Mutating a nanobody against a bacterial toxin

The target is a toxin from Alphaproteobacteria, and the chain used here may be just one domain of it.

Target sequence: MAEYRLSERTRADLIDIYDFTESRFGKYQAEAYYAGLIRSFGLLADFPLIGQQVDELAAGYRRFRFQSHLIFYTVQPDHVEIRAILHGAQDIRPQLFD

The binder is a nanobody, a single antibody domain with three variable loops (CDR1, CDR2 and CDR3) on a supporting framework.

Starting nanobody: EVQLQASGGGFVQPGGSLRLSCAASGSLFSYDQMGWFRQAPGKEREFVSAITTGPDVTSYYADSVKGRFTISRDNSKNTVYLQMNSLRAEDTATYYCAPLELIGGASGYDYWGQGTQVTVSS

Predicted structure:
């Protein structure tokens, strides 16, 4: 089974997304959304090239949509590294990946 | 109960075309994204193409099929399509459709369903 790893930035993003979803839609929806994000990381580990290349935002990055969020990741020799999770409605610029 | 029906496979010569269909028993909006995967004998199942089901349409393609395959959907018919052009022998495989959010999970539920055979041979 292929592996995924979460960057520290991604761990913070997950907390922010959970808290926002819970405050807006309740605990059940926050837990379901979080589980969906985790399942998406597994999918990316199994199929690392599924995401769209977005080198113009950050070299080597790929992007994969899960509902309202975009998962940004890089492909490593033995795993995928989940780099950030950003809301799809925001203005996503290269500076967000420093 | 999820019921997905992949169809449209067949025998075709190199350079030919086929259109695969994936009909869902319920609304495609029940899933975030639908995908096509394929598996040739003795090989691992591989990603072919995916499409989002919401109002913002985004399509994804494996490098090996870009420019030759086109994924599309008709939400009123709860159906996703894969138009395959310029077919090659290496495209020979059983093709499966599945909701992306349900594959690879440890649920014990078989979301791959039945596939449709595509055979490209002279």
């Amino acid at each position: 089974m292929a592996e995924y790893r979460l960057s520290e930035r991604t761990r913070a993003d997950l907390i922010d997304i959970y808290d926002f979803t819970e405050s807006r839609f309740g605990k059940y929806q926050a837990e379901a959304y979080y589980a969906g994000l985790i399942r998406s990381f597994g999918l990316l580990a199994d199929f690392p090239l599924i995401g769209q290349q977005v080198d113009e935002l950050a070299a080597g990055y790929r992007r994969f949509r899960f509902q309202s969020h975009l998962i940004f990741y890089t492909v490593q020799p033995d795993h995928v590294e989940i780099r950030a999770i950003l809301h799809g409605a925001q203005d996503i610029r290269p500076q967000l990946f420093d | 109960e999820v019921q997905l029906q992949a169809s449209g496979g067949g025998f075709v010569q190199p350079g030919g075309s086929l259109r695969l269909s994936c009909a869902a028993s319920g609304s495609l909006f029940s899933y975030d994204q639908m995908g096509w995967f394929r598996q040739a004998p003795g090989k691992e199942r591989e990603f072919v193409s995916a499409i989002t089901t919401g109002p913002d349409v985004t399509s994804y393609y494996a490098d090996s099929v870009k420019g030759r395959f086109t994924i599309s959907r008709d939400n009123s018919k709860n159906t996703v399509y894969l138009q395959m052009n310029s077919l090659r022998a290496e495209d020979t495989a059983t093709y499966y459709c599945a909701p992306l959010e349900l594959i690879g999970g440890a649920s014990g539920y078989d979301y791959w369903g039945q596939g449709t055979q595509v055979t490209v041979s002279s």

The site spans a target helix bearing R39, L43 and D46, a loop with F47 and I50, and a strand through F64 and R65 that leads to Q67. At the start, the nanobody's L100 and I103 lie against L43, with L100 also reaching F64. Its framework residues F37 and F47 meet the target's own F47, while its D32, Q33 and Y60 hydrogen-bond to the target backbone at R65 or Q67. Numbering is sequential along each chain and follows no antibody scheme.

Nothing here is measured in a lab: both the structures and the effects of mutations are computed. Each round mutates the reference, meaning the best design so far, and is judged against it.

Round 1. L to D at position 100 and G to Q at position 105, both in CDR3, give a large predicted loss. The variant cannot be placed reliably on the target. G105 has no steady contact to give up, whereas L100 rests on the target's L43 and F64. A charge beside those oily side chains is the likelier problem, though the mutations are not tested apart. The starting design remains the reference.

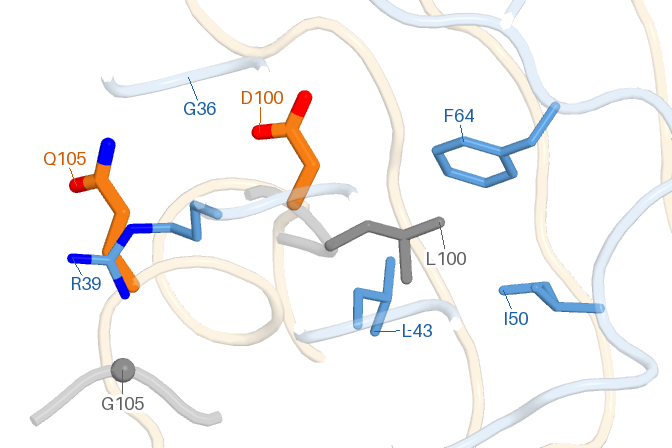
L to D at position 100 and G to Q at position 105, overlaid on the earlier pose, with old side chains gray, new ones orange and target residues, including L43 and F64, blue. In every panel, a dashed line is a polar contact in that particular model; only those that persist from model to model count as bonds in the text.

Round 2. With L to Y at position 100 and I to V at position 103, the predicted loss is large and neither is kept. Both original CDR3 residues touch the target's L43, and the variant has no dependable pose. Tyrosine adds bulk while valine shortens the reach, so either could spoil the fit.

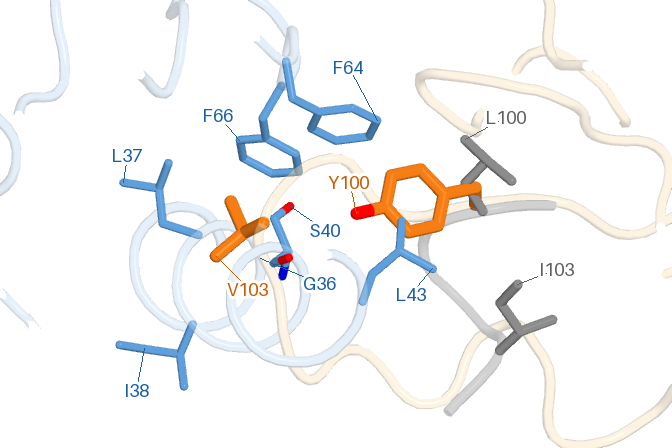
L to Y at position 100 and I to V at position 103, overlaid on the earlier pose near target L43, F64 and F66.

Round 3. G to Y at position 54 in CDR2 and G to H at position 105 in CDR3 bring a predicted gain. Neither glycine holds a steady contact. Y54 now leans on the target's Q67, while H105 touches M1 and hydrogen-bonds to D46 through its side chain and backbone. The binder's P55 also meets R65 and Q67, although contact between the two F47 residues lapses. Adding side chains appears to widen the interface, and the pair enters the reference together.

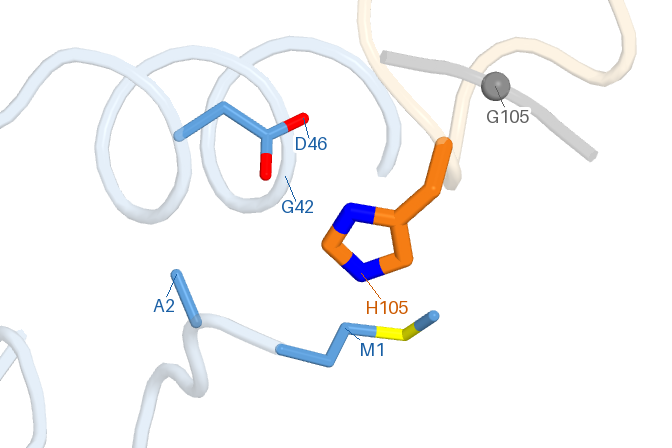
G to H at position 105 near target M1, A2 and D46, with the old binder overlaid on the new pose.

Round 4. Q to I at position 33 in CDR1 produces a large predicted loss. In the current reference, Q33 only grazes the target's F64, R65 and F66, yet with isoleucine the binding pose becomes uncertain. A branched, nonpolar side chain may sit poorly beside the strand's polar backbone. Glutamine stays.

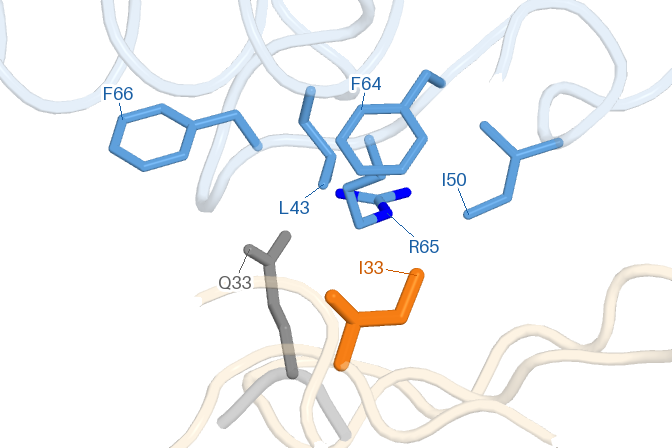
Q to I at position 33, near target F64, R65 and F66.

Round 5. S to D at position 107 in CDR3 comes out as a predicted loss, so serine is retained. Neither residue makes steady contact with the target, and the contacts leave this result unexplained.

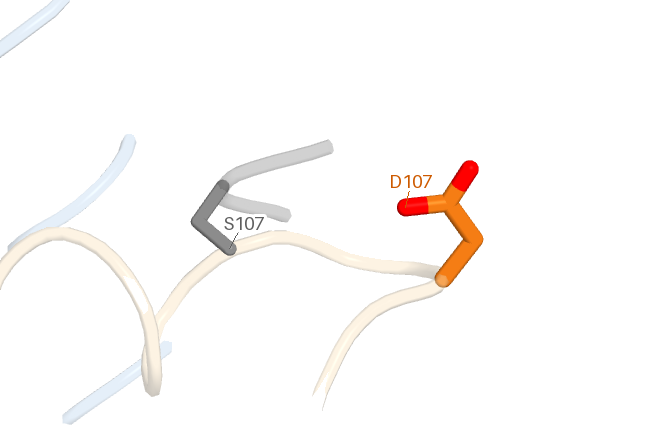
S to D at position 107, with the old binder overlaid on the new pose and no target residue near enough to draw.

Round 6. A predicted loss follows H to L at position 105. Leucine lies against the target's R39, and the two F47 residues meet again, but the M1 contact and the hydrogen bonds to D46 are gone. Histidine can donate a hydrogen bond to a carboxylate, which leucine's side chain cannot. This single mutation suggests that the polar link is worth more than its replacements, and H105 stays.

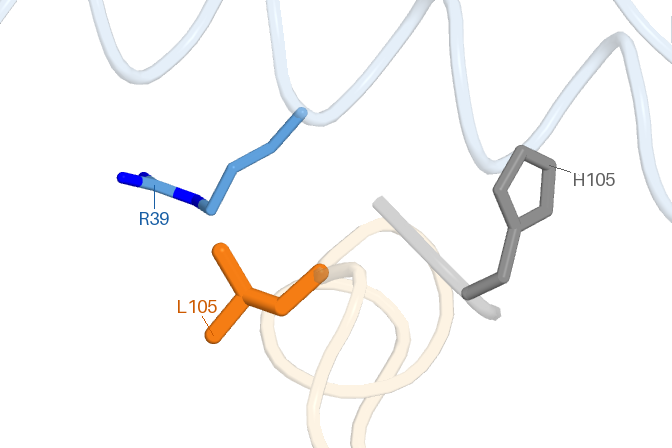
H to L at position 105 near target R39, with the old binder overlaid on the new pose.

Round 7. Y to L at position 54 and G to T at position 104 yield a predicted loss and are dropped. Where tyrosine rests on the target's Q67, leucine only brushes R65 and Q67. Position 104, in CDR3, skims D46 with either residue, and the binder's L100 loses touch with F64. Removing the broad ring may be the cost, but threonine could also restrict the loop.

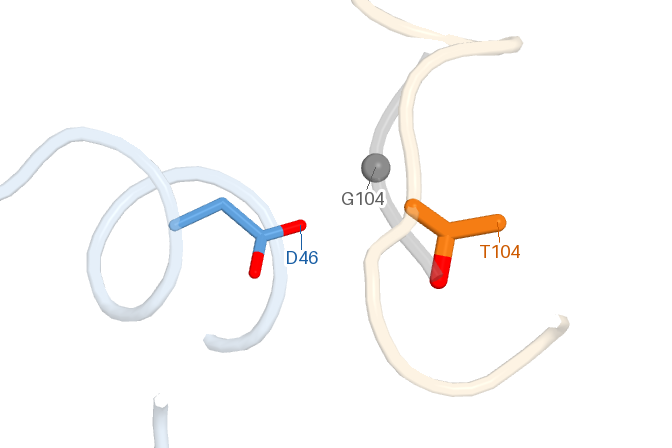
G to T at position 104, beside target D46.

Round 8. P to S at position 55, T to A at position 58 and L to I at position 100 add up to a large predicted loss. In the reference, which stands, CDR2's P55 contacts the target's R65 and Q67, T58 lightly touches Q52 and R65, and L100 meets L43 and F64. The variant finds no convincing placement. A looser CDR2 or a reshaped hydrophobic contact could each be responsible.

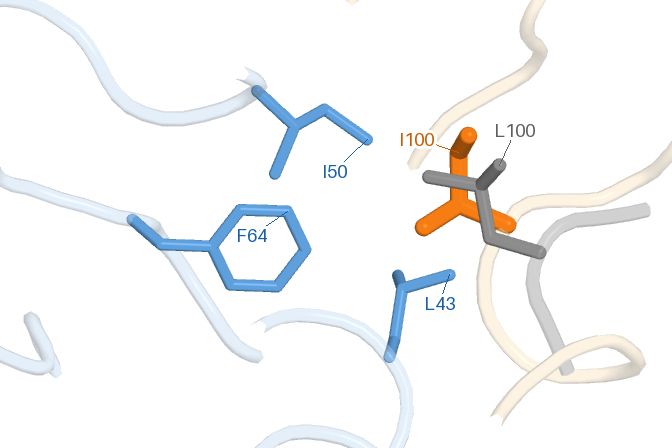
L to I at position 100, near target L43, I50 and F64.

Round 9. Q to R at position 33 earns a predicted gain. In place of glutamine's faint contacts, arginine hydrogen-bonds to the target's S40 and the backbone of R65, and lies along F64. The binder's P55 loses its Q67 contact. Arginine's long stem and polar tip seem to bridge helix and strand, something the isoleucine of round 4 lacks the reach and chemistry to do. R33 joins the reference.

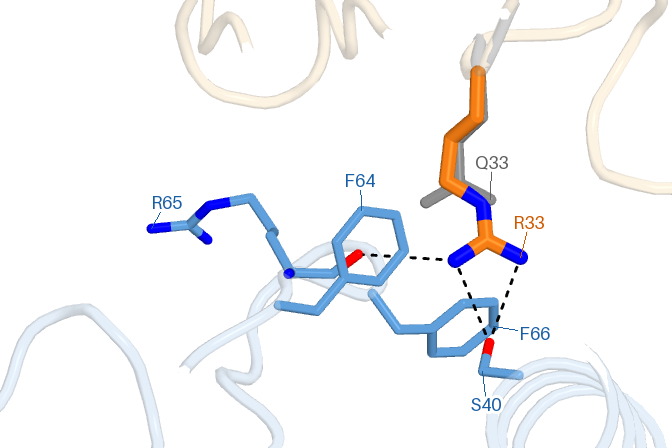
Q to R at position 33, with target S40, F64, R65 and F66.

Round 10. R to F at position 33, L to F at position 100 and H to N at position 105 result in a large predicted loss. No trustworthy pose emerges, and the reference holds. Phenylalanine cannot reproduce R33's hydrogen bond to the target's S40, and may crowd L43 and F64 at position 100. Asparagine offers less surface than histidine, which now lies against A2 and D46. The blame cannot be divided.

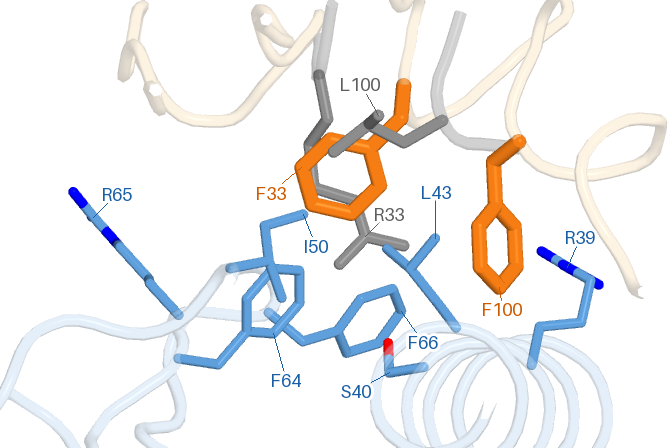
R to F at position 33 and L to F at position 100, near target S40, L43, F64 and R65.

Round 11. For R to S at position 33, L to R at position 100 and S to V at position 107, the outcome is a large predicted loss, and all are discarded. The complex is too uncertain to read new contacts. S107 only skims the target's R39, so the likelier causes are shortening residue 33 and putting a charge beside L43 and F64.

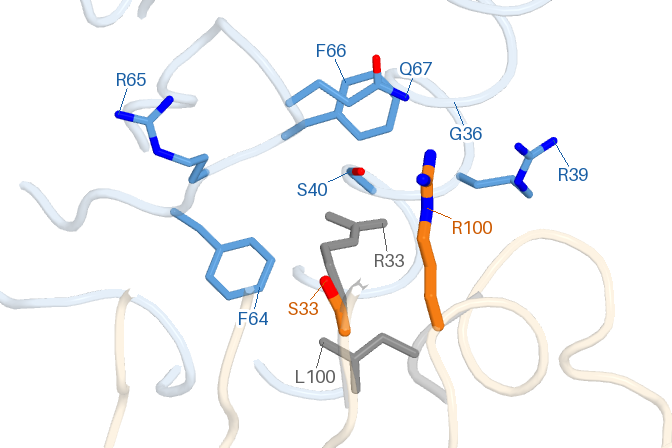
R to S at position 33 and L to R at position 100, overlaid on the earlier pose near target R39, S40, F64 and R65.

Round 12. R to T at position 33 and A to D at position 106 lead to a large predicted loss. The variant has no reliable pose, leaving the reference unchanged. Threonine is probably too short to span the target's S40 and R65. A106, in CDR3, sits against the helix at G42, where a larger, charged residue may also be unwelcome.

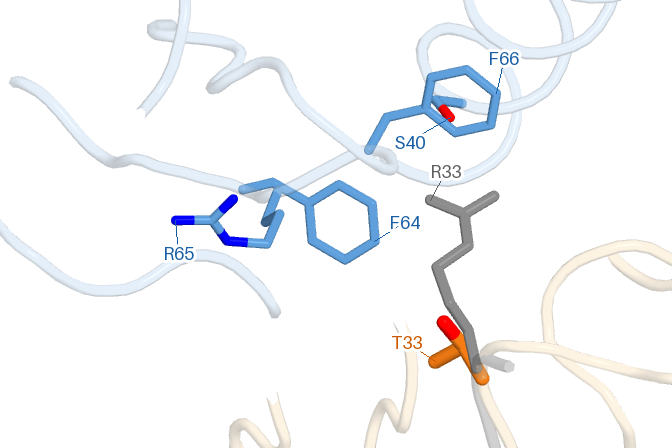
R to T at position 33, near target S40, F64, R65 and F66.

Round 13. Y to R at position 54, T to I at position 58 and L to I at position 100 register a large predicted loss and are set aside. Y54's contact with the target's Q67, T58's light touch on R65 and L100's hold on L43 and F64 give way to an unresolved pose. Arginine may be repelled by R65. Isoleucine at position 100 also features in round 8, which makes it suspect without isolating it.

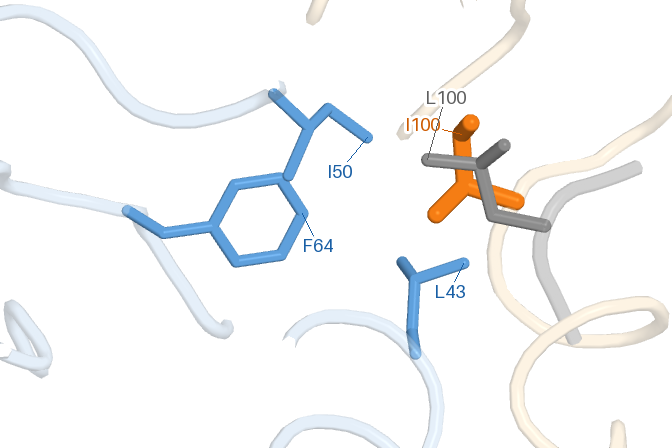
L to I at position 100, with target L43, I50 and F64.

Round 14. T to L at position 52, T to I at position 58 and E to D at position 101 deliver a predicted gain. Both CDR2 threonines only graze the target's R65, whereas L52 nestles against F64 and R65, and I58 against R65. In CDR3, D101 forms a salt bridge with R39 where glutamate has no steady contact. The backbones of the binder's Y54 and D56 now hydrogen-bond to R65, and P55 regains Q67, although R33 loses its bond to the R65 backbone and L100 leaves F64. CDR2 seems to close around R65, whose long stem suits nonpolar neighbors. All three mutations enter the reference and share the credit.

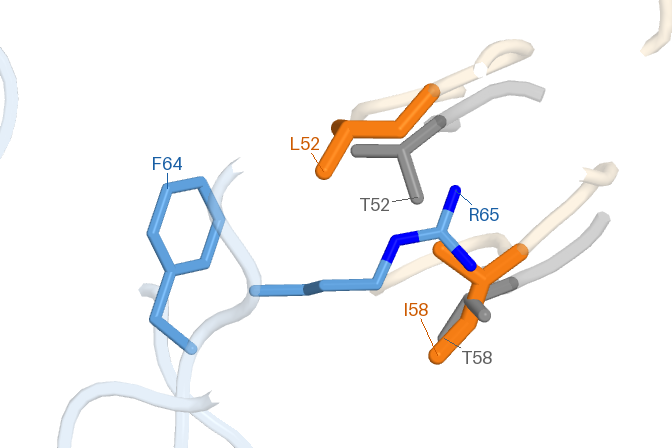
T to L at position 52 and T to I at position 58, beside target F64 and R65.

Round 15. Y to K at position 54 with H to F at position 105 is a predicted loss. Lysine only brushes the target's R65 and Q67, without the backbone hydrogen bond seen with tyrosine. Phenylalanine trades histidine's links to A2 and D46 for contact with I38 and R39. The binder's I103 reaches target F47, but the D101 salt bridge disappears. As in round 6, nonpolar contact seems a poor substitute at position 105, though lysine may contribute. Neither is adopted.

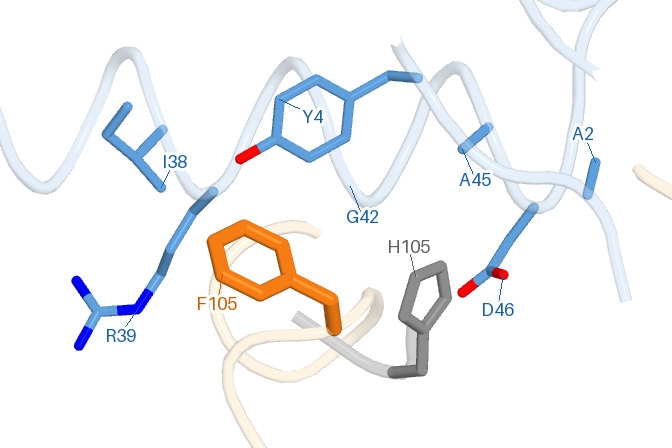
H to F at position 105, near target A2, I38, R39 and D46.

Round 16. Y to G at position 54 restores the starting residue, at a large predicted loss. Glycine keeps neither the Q67 contact nor the backbone bond to the target's R65. Also lost are the binder's D56 bond to R65, its D101 salt bridge and its H105 contact with A2. Since this mutation comes alone, it suggests that tyrosine steadies the wider interface, and Y54 is kept.

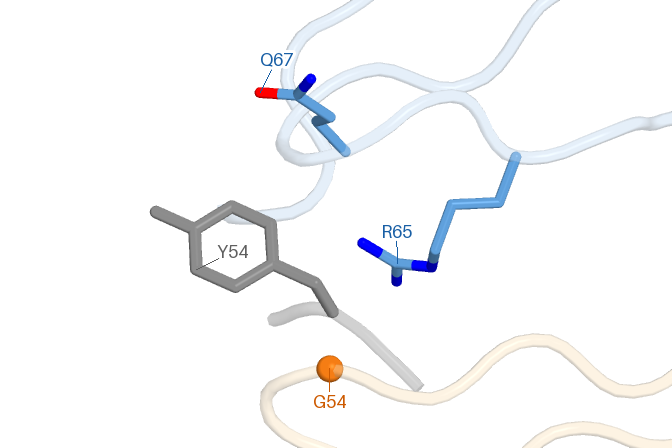
Y to G at position 54, with target R65 and Q67.

Round 17. L to I at position 52 causes a large predicted loss. Isoleucine still touches the target's F64 and R65, but the binder's Y54 and D56 lose their backbone bonds to R65, and I58 loses its contact there. The two side chains have the same atoms, so branching closer to the backbone probably shifts CDR2. Leucine remains.

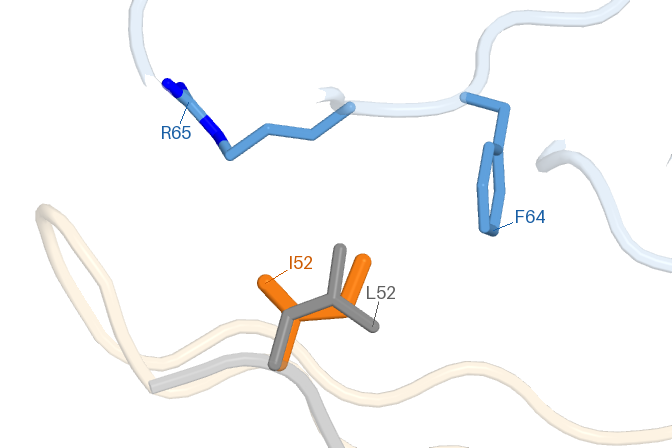
L to I at position 52, beside target F64 and R65.

The best design is the reference from round 14, carrying R33, L52, Y54, I58, D101 and H105. It shows a large predicted gain over the start, and its interface is modelled with confidence.

Final nanobody: EVQLQASGGGFVQPGGSLRLSCAASGSLFSYDRMGWFRQAPGKEREFVSAILTYPDVISYYADSVKGRFTISRDNSKNTVYLQMNSLRAEDTATYYCAPLDLIGHASGYDYWGQGTQVTVSS

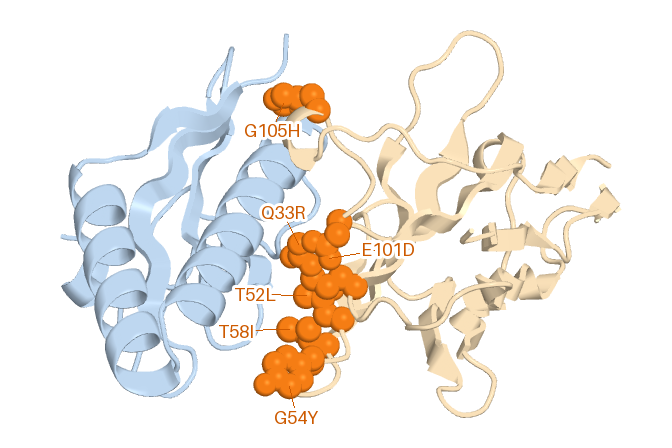
The whole final complex, with the target pale blue, the binder pale orange and side chains that differ from the start as orange spheres.

For this target, the predictions favor a binder that grips both strand and helix. At the strand, they favor leucine at binder position 52 against F64 and R65, and tyrosine at 54 against Q67. Binder I58 flanks R65, D56 adds a salt bridge to it in the final model, and Y60 bonds to its backbone. At the helix, they favor long, polar arginine at 33 for S40 and histidine at 105 for D46. Aspartate at 101 pairs with R39, though its benefit, like that of I58, is never isolated. Hydrophobic L100 and I103 cover L43, while the framework's F37, F47 and W112 gather around the target's F47.

The predictions argue against isoleucine at binder position 33 or 52, glycine at 54, leucine at 105 and aspartate at 107. Leucine also looks safest at 100, where every replacement, always made alongside other mutations, accompanies a large predicted loss.